Target, the bacterial small ribosomal subunit protein uS8: MLTRIRNATQALHPETRMPSSKLKEGIARILADEGYVDSYEVKDAEVGKELVVRLRYDGREPVIKGLRRISKPGRRVYKGADEIGRVRGGLGIAIVSTSSGLMTDREARRRHVGGEILCEVW

Starting design, a 69-residue helical minibinder: SPEEEEIRAAAVRVNNLARDLVEGRGVTEDEFAEALRVLRRRSPEAFREAAELPPVQFILDQVARAAAQ

Predicted starting complex, target first:
């Protein structure tokens, strides 16, 4: 997902498409709610479902400046609520997988929940 | 227009919260982050411009200095 978004923004594509999953849908929801992408849609495909993400630009500048995967297979990163930091002082976000679902670093701190740090966006 | 006024209000809020945060006047970092989110949602251009202003730059510098300690 992150690599497809990065490649599409560097190419100035209006959208990017990928096989959908609940995790990818949750990430897309947060990116839309935070203003990094314009919208997302889940469509039926010949096999399974397709996630379509409409990318957001300021002229020719992508709103997403960067993306970094944090937790990886074989090296998971978990943090308690008091250990979840800010990305670029609040100019960016982290996406956290918690027992209550996916949320931003700020929402996780507000709810006093920890979780797996999936990625950072700025 | 109403949209332009909302963008200006969101930008003013970011600037005021940034100044208050730097001066320790009862603003939390999460309140500032929410104001940044609102501005980014409304206008990425205004968000980029606000991030270049001195109060926001001071916050970024403070974050970098704290990480070095």
């Amino acid at each position: 997902m992150l690599t497809r978004i990065r490649n599409a923004t560097q190419a100035l594509h209006p959208e990017t498409r990928m096989p959908s999953s609940k995790l990818k849908e949750g990430i897309a929801r947060i990116l839309a709610d935070e203003g990094y992408v314009d919208s997302y849609e889940v469509k039926d495909a010949e096999v399974g479902k397709e996630l379509v993400v409409r990318l957001r630009y300021d002229g020719r500048e992508p709103v997403i400046k960067g993306l970094r995967r944090i937790s990886k297979p074989g090296r998971r990163v978990y943090k308690g609520a008091d250990e979840i930091g800010r990305v670029r002082g609040g100019l960016g976000i982290a996406i956290v997988s918690t027992s209550s679902g996916l949320m931003t670093d700020r929402e996780a701190r507000r709810r006093h929940v920890g979780g797996e740090i999936l990625c950072e966006v700025w | 227009s109403p949209e332009e006024e909302e963008i200006r209000a969101a930008a003013v809020r970011v600037n005021n919260l940034a100044r208050d945060l730097v001066e320790g006047r009862g603003v939390t970092e999460d309140e500032f982050a929410e104001a940044l989110r609102v501005l980014r949602r409304r206008s990425p251009e205004a968000f980029r411009e606000a991030a270049e202003l001195p109060p926001v730059q001071f916050i970024l510098d403070q974050v970098a200095r704290a990480a070095a300690q």

The site on the target had acidic residues (Asp33, Glu34, Asp58), several arginines (Arg56, Arg86, Arg106, Arg109), and nonpolar surface from Tyr36, Val63 and a loop containing Gly89, Gly90 and Leu91. The binder faced it with helices 2, 3 and 4. All structures and outcomes here were predicted by a model, and none was verified by measurement. Each mutant was made from, and compared with, the best design up to that point, which I call the baseline.

The first replacement was E45R in binder helix 3, where Glu45 sat close to the like charge of target Asp58. With this change, the binder was predicted to bind the target far more readily. Arg45 rested against Asp58 and formed a salt bridge with it, so the gain probably came from exchanging a repulsion for a favorable contact. This mutant became the baseline.

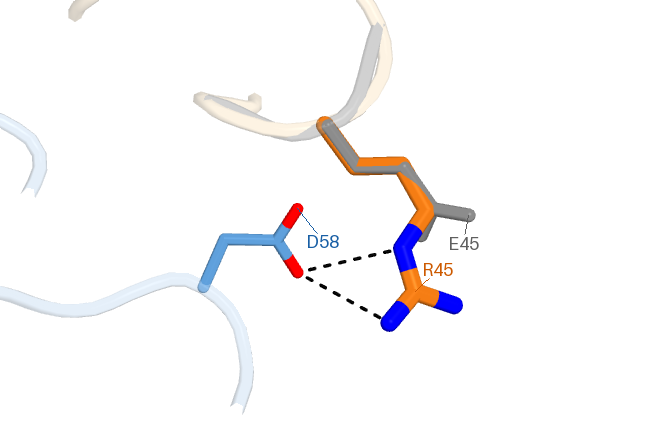
E45R beside target Asp58, with the old side chain in gray, the new one in orange and the target in blue. In every panel, a dashed line is a polar contact in that particular model; the text counts only contacts that most of the models share.

V63L lengthened a side chain in binder helix 4 that had only grazed target Gly89. With V63L, the modelled association seemed to deteriorate sharply, and valine was retained. Leu63 and binder Leu60 both settled against Gly89, but binder Asp30, Arg41 and Val56 lost their packing on target Arg106, Asp33 and Leu91, respectively. The extra bulk may have nudged the binder out of position.

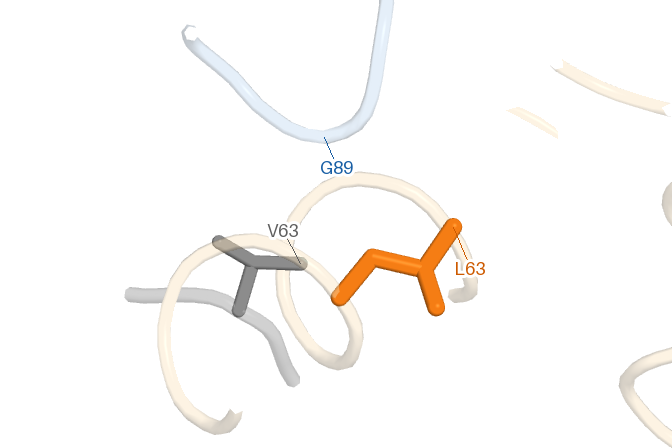
V63L near target Gly89, with the old binder superimposed on the new pose.

E6R reversed a charge in binder helix 1, where Glu6 had no lasting contact with the target. The model said E6R left the interface essentially intact. Arg6 found no partner either, presumably because it lay too far from the site, and the replacement was not kept.

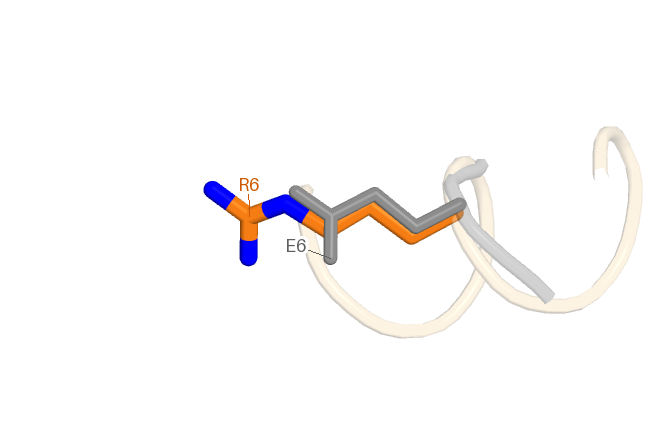
E6R, with no target residue near enough to be drawn.

I59Y put an aromatic ring in binder helix 4, in place of an isoleucine that made no consistent target contact. Carrying I59Y, the binder formed a predicted interaction stronger than the baseline's. Tyr59 lay against target Gly89 and hydrogen-bonded to its backbone. Glycine leaves its backbone accessible, and reaching it apparently outweighed the loss of packing by binder Val56 on target Leu91 and binder Leu60 on target Arg88. I59Y joined E45R in the baseline.

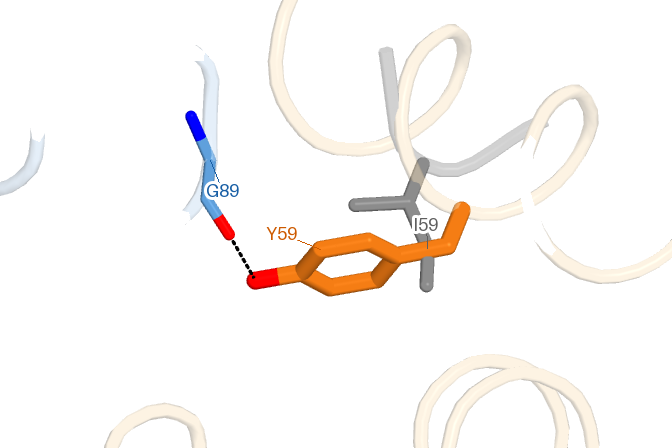
I59Y and target Gly89.

The next mutant combined D30Y and F32P in binder helix 2. Asp30 had formed salt bridges with target Arg86 and Arg109 and leaned on Arg106, while Phe32 just brushed target Gly89. Where both were made, computed affinity fell steeply, and the pair was dropped. Tyr30 touched Arg86, Pro32 had no stable contact, and other helix 2 contacts disappeared, including the hydrogen bond from binder Arg37 to the backbone of target Asp33. Proline may have distorted the helix, although this mutant alone could not separate the two replacements.

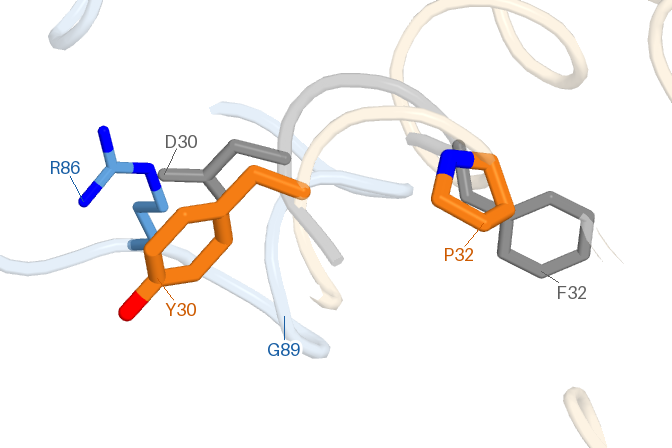
D30Y and F32P with target Arg86 and Gly89, the old binder overlaid on the new pose.

R40D put a short acid in binder helix 2. Arg40 had made a salt bridge with target Glu34, hydrogen-bonded to Tyr36 and the backbones of Glu34 and Leu91, and lain against Tyr36 and Val63, while its own backbone bonded to target Arg56. Once given R40D, the binder was expected to bind far less readily, so it was not adopted. The model could not place this mutant reliably, leaving no new contacts to read. Aspartate was probably too short for that network and would also have repelled target Glu34.

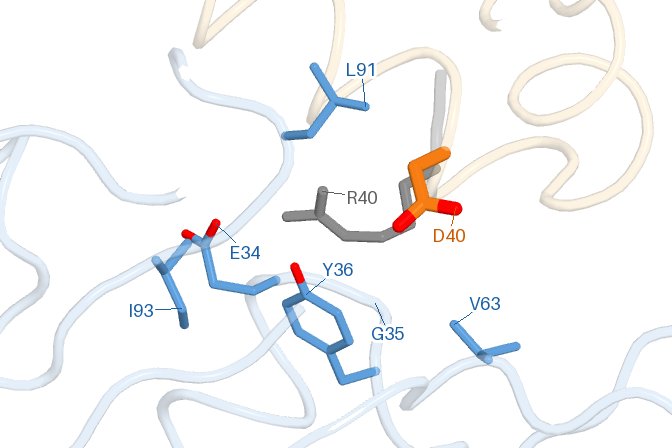
R40D laid onto the earlier design's pose, among target Glu34, Tyr36, Val63 and Leu91.

R45E returned glutamate to the binder position where arginine had been paired with target Asp58. With R45E, the predicted association appeared to worsen. Glu45 again brought a negative charge close to Asp58, supporting the idea that repulsion there was costly. Arg45 stayed.

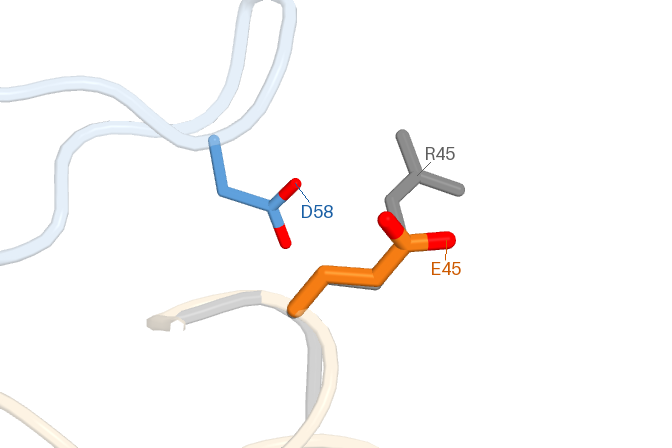
R45E next to target Asp58.

D30Y was then made alone, again removing binder Asp30's contacts with target Arg86, Arg106 and Arg109. According to the model, it left the interface about as strong as before, and it was not carried forward. Tyr30 lay against target Arg106, Glu107 and Arg110 and hydrogen-bonded to Glu107, while binder Tyr59 switched its hydrogen bond from target Gly89 to Arg86. The new contacts seemingly paid for the lost ones. That pointed to F32P, alone or in combination, as the source of the earlier double mutant's decline.

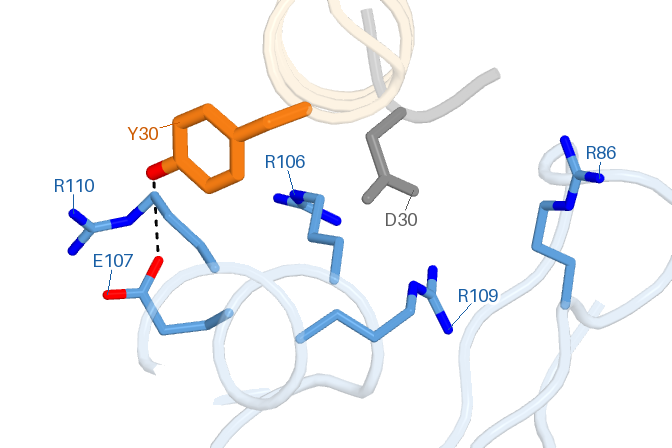
D30Y among target Arg86, Arg106, Glu107, Arg109 and Arg110.

R40L and R45K came together, altering binder Arg40, with its network around target Glu34, and binder Arg45, the partner of target Asp58. Carrying both, the binder made a weaker modelled interaction than the baseline, and neither was kept. Leu40 still touched target Tyr36 and Val63 and retained the backbone bond to Arg56, but the side chain's polar bonds were gone. Lys45 touched Asp58 without a salt bridge, and binder Tyr59 lost its bond to target Gly89. Losing Arg40's polar network was a plausible cause, though neither replacement was tested alone.

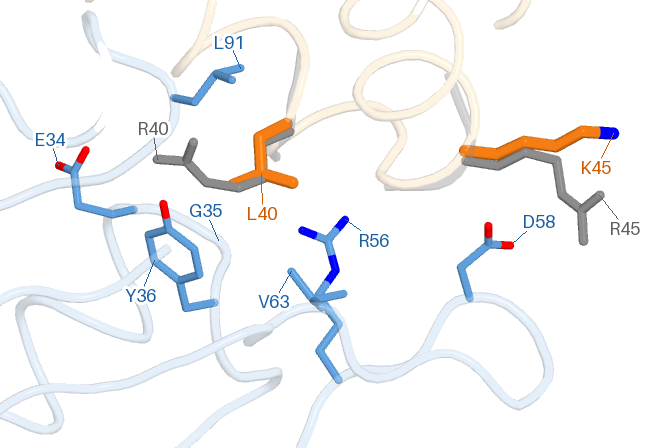
R40L and R45K with target Glu34, Tyr36, Arg56, Asp58, Val63 and Leu91.

E34R reversed the charge of the binder's own Glu34, in helix 2, which had rested on target Arg106 in a salt bridge. Where E34R was made, predicted affinity was roughly preserved. Arg34 still lay against Arg106, now with like charges close together. The contacts did not explain why this was tolerated, although salt bridges exposed to water often contribute little. The baseline kept glutamate.

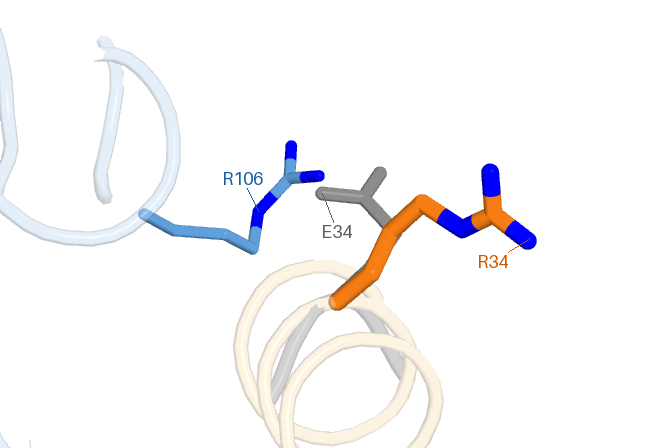
Binder replacement E34R beside target Arg106.

P44Y replaced a proline in binder helix 3 that had nestled against target Arg56 and Val63. Bearing P44Y, the binder was predicted to engage the target much less readily, and proline stayed. Tyr44 reached target Asp58, Val63 and Lys65, but binder Arg40 lost its hydrogen bond to target Tyr36 and its contact with Val63, and binder Tyr59 lost its bond to target Gly89. The large ring likely crowded a spot suited to a compact residue.

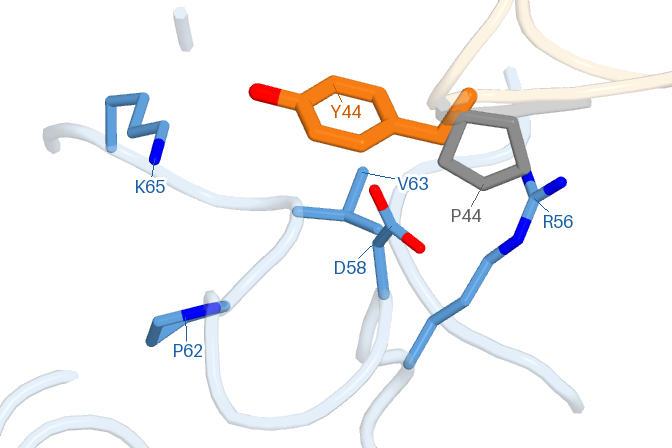
P44Y with target Arg56, Asp58, Pro62, Val63 and Lys65.

E29T and R48P changed two of the binder's salt-bridging residues: Glu29 in helix 2 had paired with target Arg86, and Arg48 in helix 3 with target Asp58. With these two, the computed association seemed to deteriorate greatly, and the mutant was set aside. Thr29 still touched Arg86 and hydrogen-bonded to it, Pro48 made no steady contact, and binder Leu36 came away from target Gly90. The lost charge pairs, a proline within a helix, or both could have been responsible.

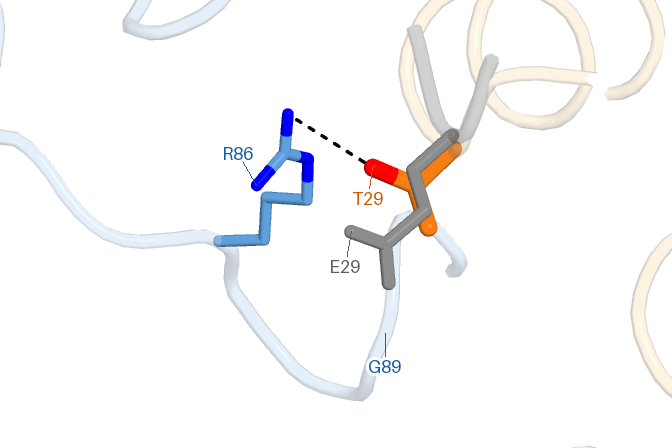
E29T near target Arg86 and Gly89.

A33Q enlarged an alanine in binder helix 2 that had only skimmed target Gly90 and Arg106. The model indicated that A33Q left interface strength about unchanged. Gln33 pressed against both residues and hydrogen-bonded to target Arg109, while binder Asp30 traded its salt bridges with target Arg86 and Arg109 for one with Arg106. This looked like a reshuffling of partners without net gain, and alanine remained.

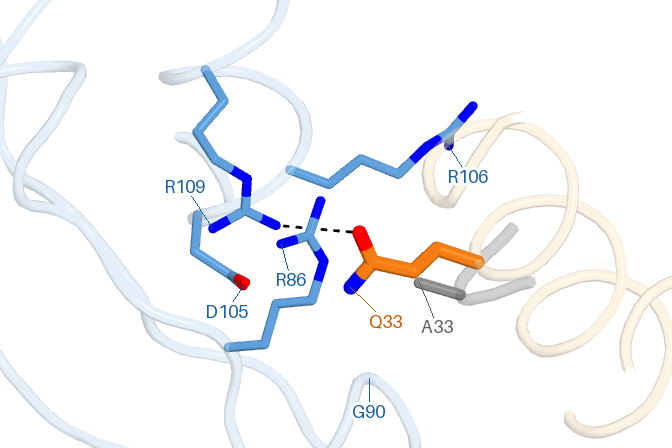
A33Q among target Arg86, Gly90, Asp105, Arg106 and Arg109.

L36V and F58A trimmed two hydrophobic binder residues. Leu36 in helix 2 had sat on target Gly90 and Leu91, whereas Phe58 in helix 4 had no regular target contact. Carrying the pair, the binder formed a predicted interaction stronger than the baseline's, and both were carried forward. Val36 touched only Leu91 and Ala58 stayed out of contact, but binder Phe32 now met target Gly90 and Leu91, and binder Ala33 met Gly90. Less bulk may have let helix 2 settle onto the loop, though neither replacement could be credited separately.

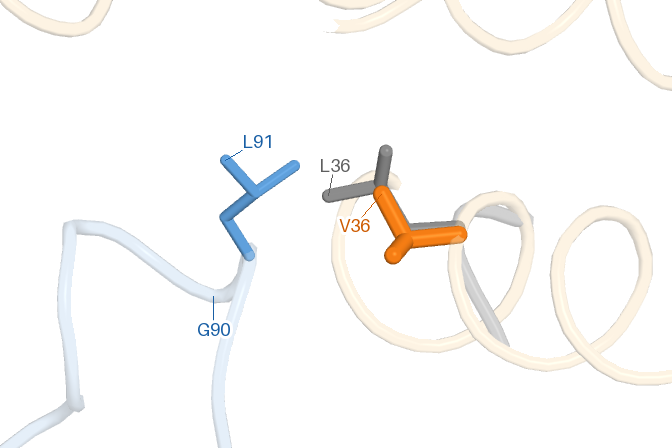
L36V with target Gly90 and Leu91.

R45H revisited binder Arg45, which in this baseline touched target Asp58 without a salt bridge. Where R45H was made, expected affinity held about level, and arginine was retained. His45 both touched Asp58 and hydrogen-bonded to it. Since histidine is usually mostly neutral, avoiding a negative charge here may have mattered more than supplying a positive one.

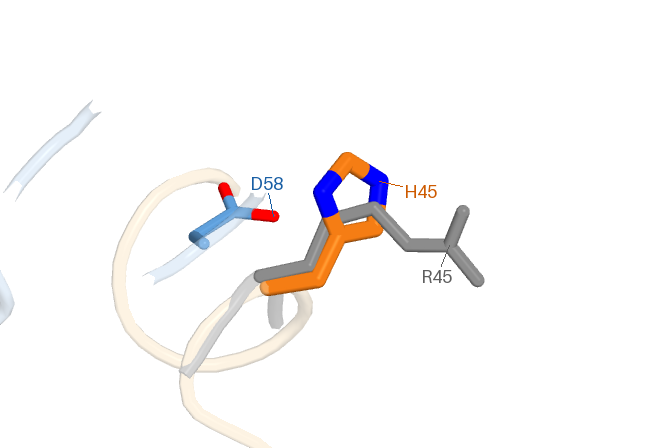
R45H and target Asp58.

R41S in binder helix 2 was paired with L60F in helix 4. Arg41 had lain against target Asp33 and bonded to its backbone, with a further bond from its own backbone to target Arg56. Leu60 had rested on target Arg88 and Leu91. So altered, the binder was predicted to bind far less readily, and the baseline stood. Ser41 kept only the bond to Arg56, while Phe60 touched the same residues as leucine had. Among other losses, binder Arg37 gave up its salt bridge with target Glu34. Either releasing Asp33 or forcing in a larger ring could have unsettled the interface.

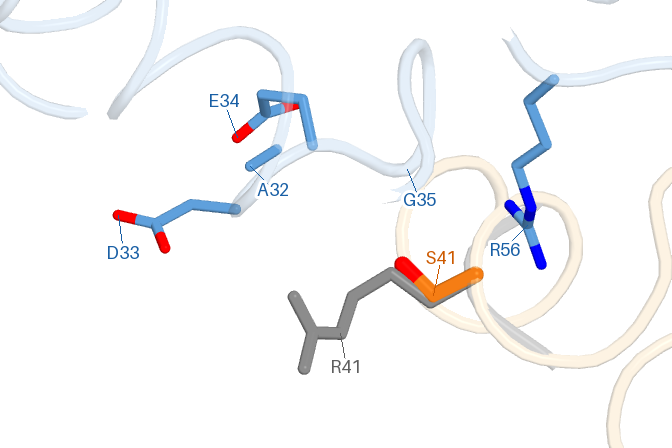
R41S with target Ala32, Asp33, Glu34, Gly35 and Arg56.

D30P and R40P both fell in binder helix 2, where Asp30 had engaged target Arg86, Arg106 and Arg109, and Arg40 the patch around target Glu34 and Tyr36. With both prolines, the modelled association seemed to worsen severely, and they were discarded. No trustworthy bound arrangement emerged. Proline lacks the amide hydrogen a helix relies on, so the pair probably damaged helix 2 as well as removing its charged contacts.

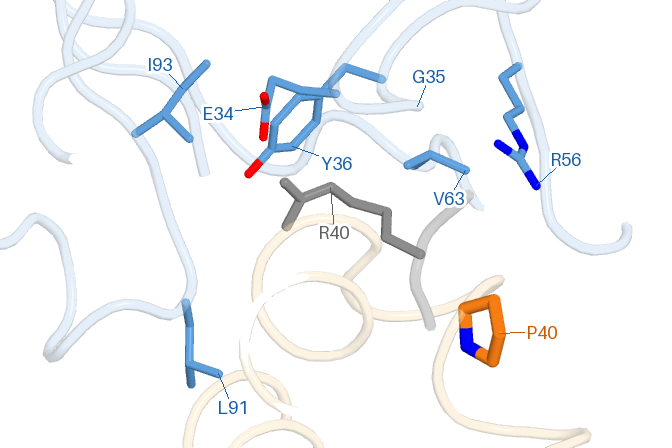
R40P among target Glu34, Tyr36, Arg56, Val63 and Leu91.

Q57R added a charge to binder helix 4, where Gln57 had no persistent target contact. The model said Q57R left the interface about as strong as it had been. Arg57 likewise made no steady contact, which probably explained the indifference, although binder Leu60 lost touch with target Arg88. It was not adopted.

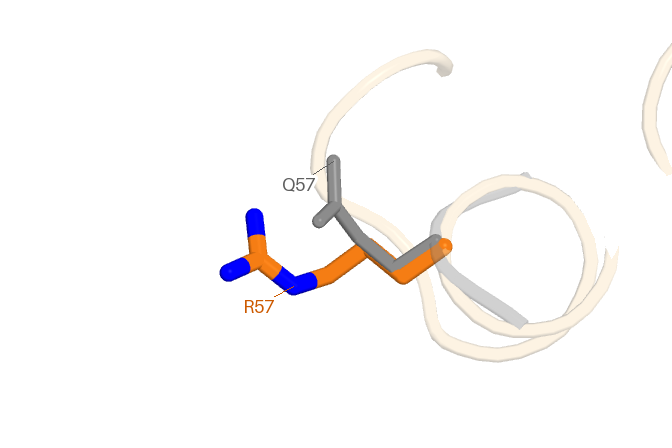
Q57R, with no target residue close enough to show.

The best design overall carried L36V, E45R, F58A and I59Y. It was predicted to bind far better than the starting design, and its interface was modelled with confidence.

Final sequence: SPEEEEIRAAAVRVNNLARDLVEGRGVTEDEFAEAVRVLRRRSPRAFREAAELPPVQAYLDQVARAAAQ

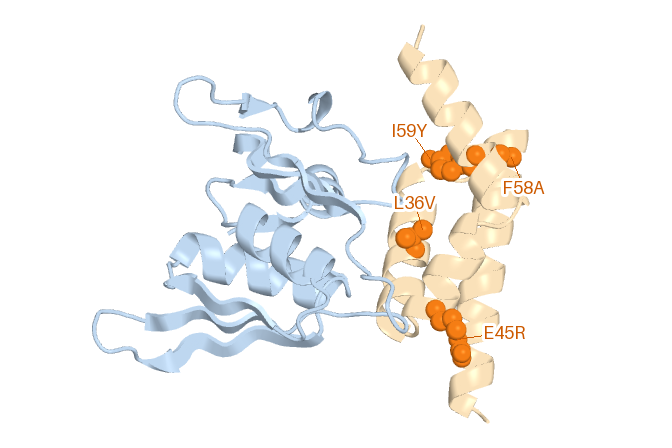
The whole final complex, with the target in pale blue, the binder in pale orange and the side chains that differ from the start as orange spheres.

For this target, the predictions favored a binder with arginines on helix 2 facing target Asp33 and Glu34. The clearest case was binder Arg40, which supplied reach, charge and hydrogen bonds together, with Arg37 and Arg41 alongside it. On helix 3 they favored a compact proline at 44, and arginine or histidine at 45 opposite target Asp58, which also paired with binder Arg48. The target's Gly89 to Leu91 loop was best served by a tyrosine at binder position 59 reaching its backbone, amid nonpolar packing from binder Phe32, Val36, Phe47, Leu60 and Val63.

Binder positions 30, 33 and 34, facing the target's arginines, were more forgiving, and arginine at the noncontacting positions 6 and 57 gained nothing. The predictions argued against acids at binder positions 40 and 45, against extra bulk at 44 and 63, and, on the less direct evidence of double mutants, against new prolines in the contacting helices.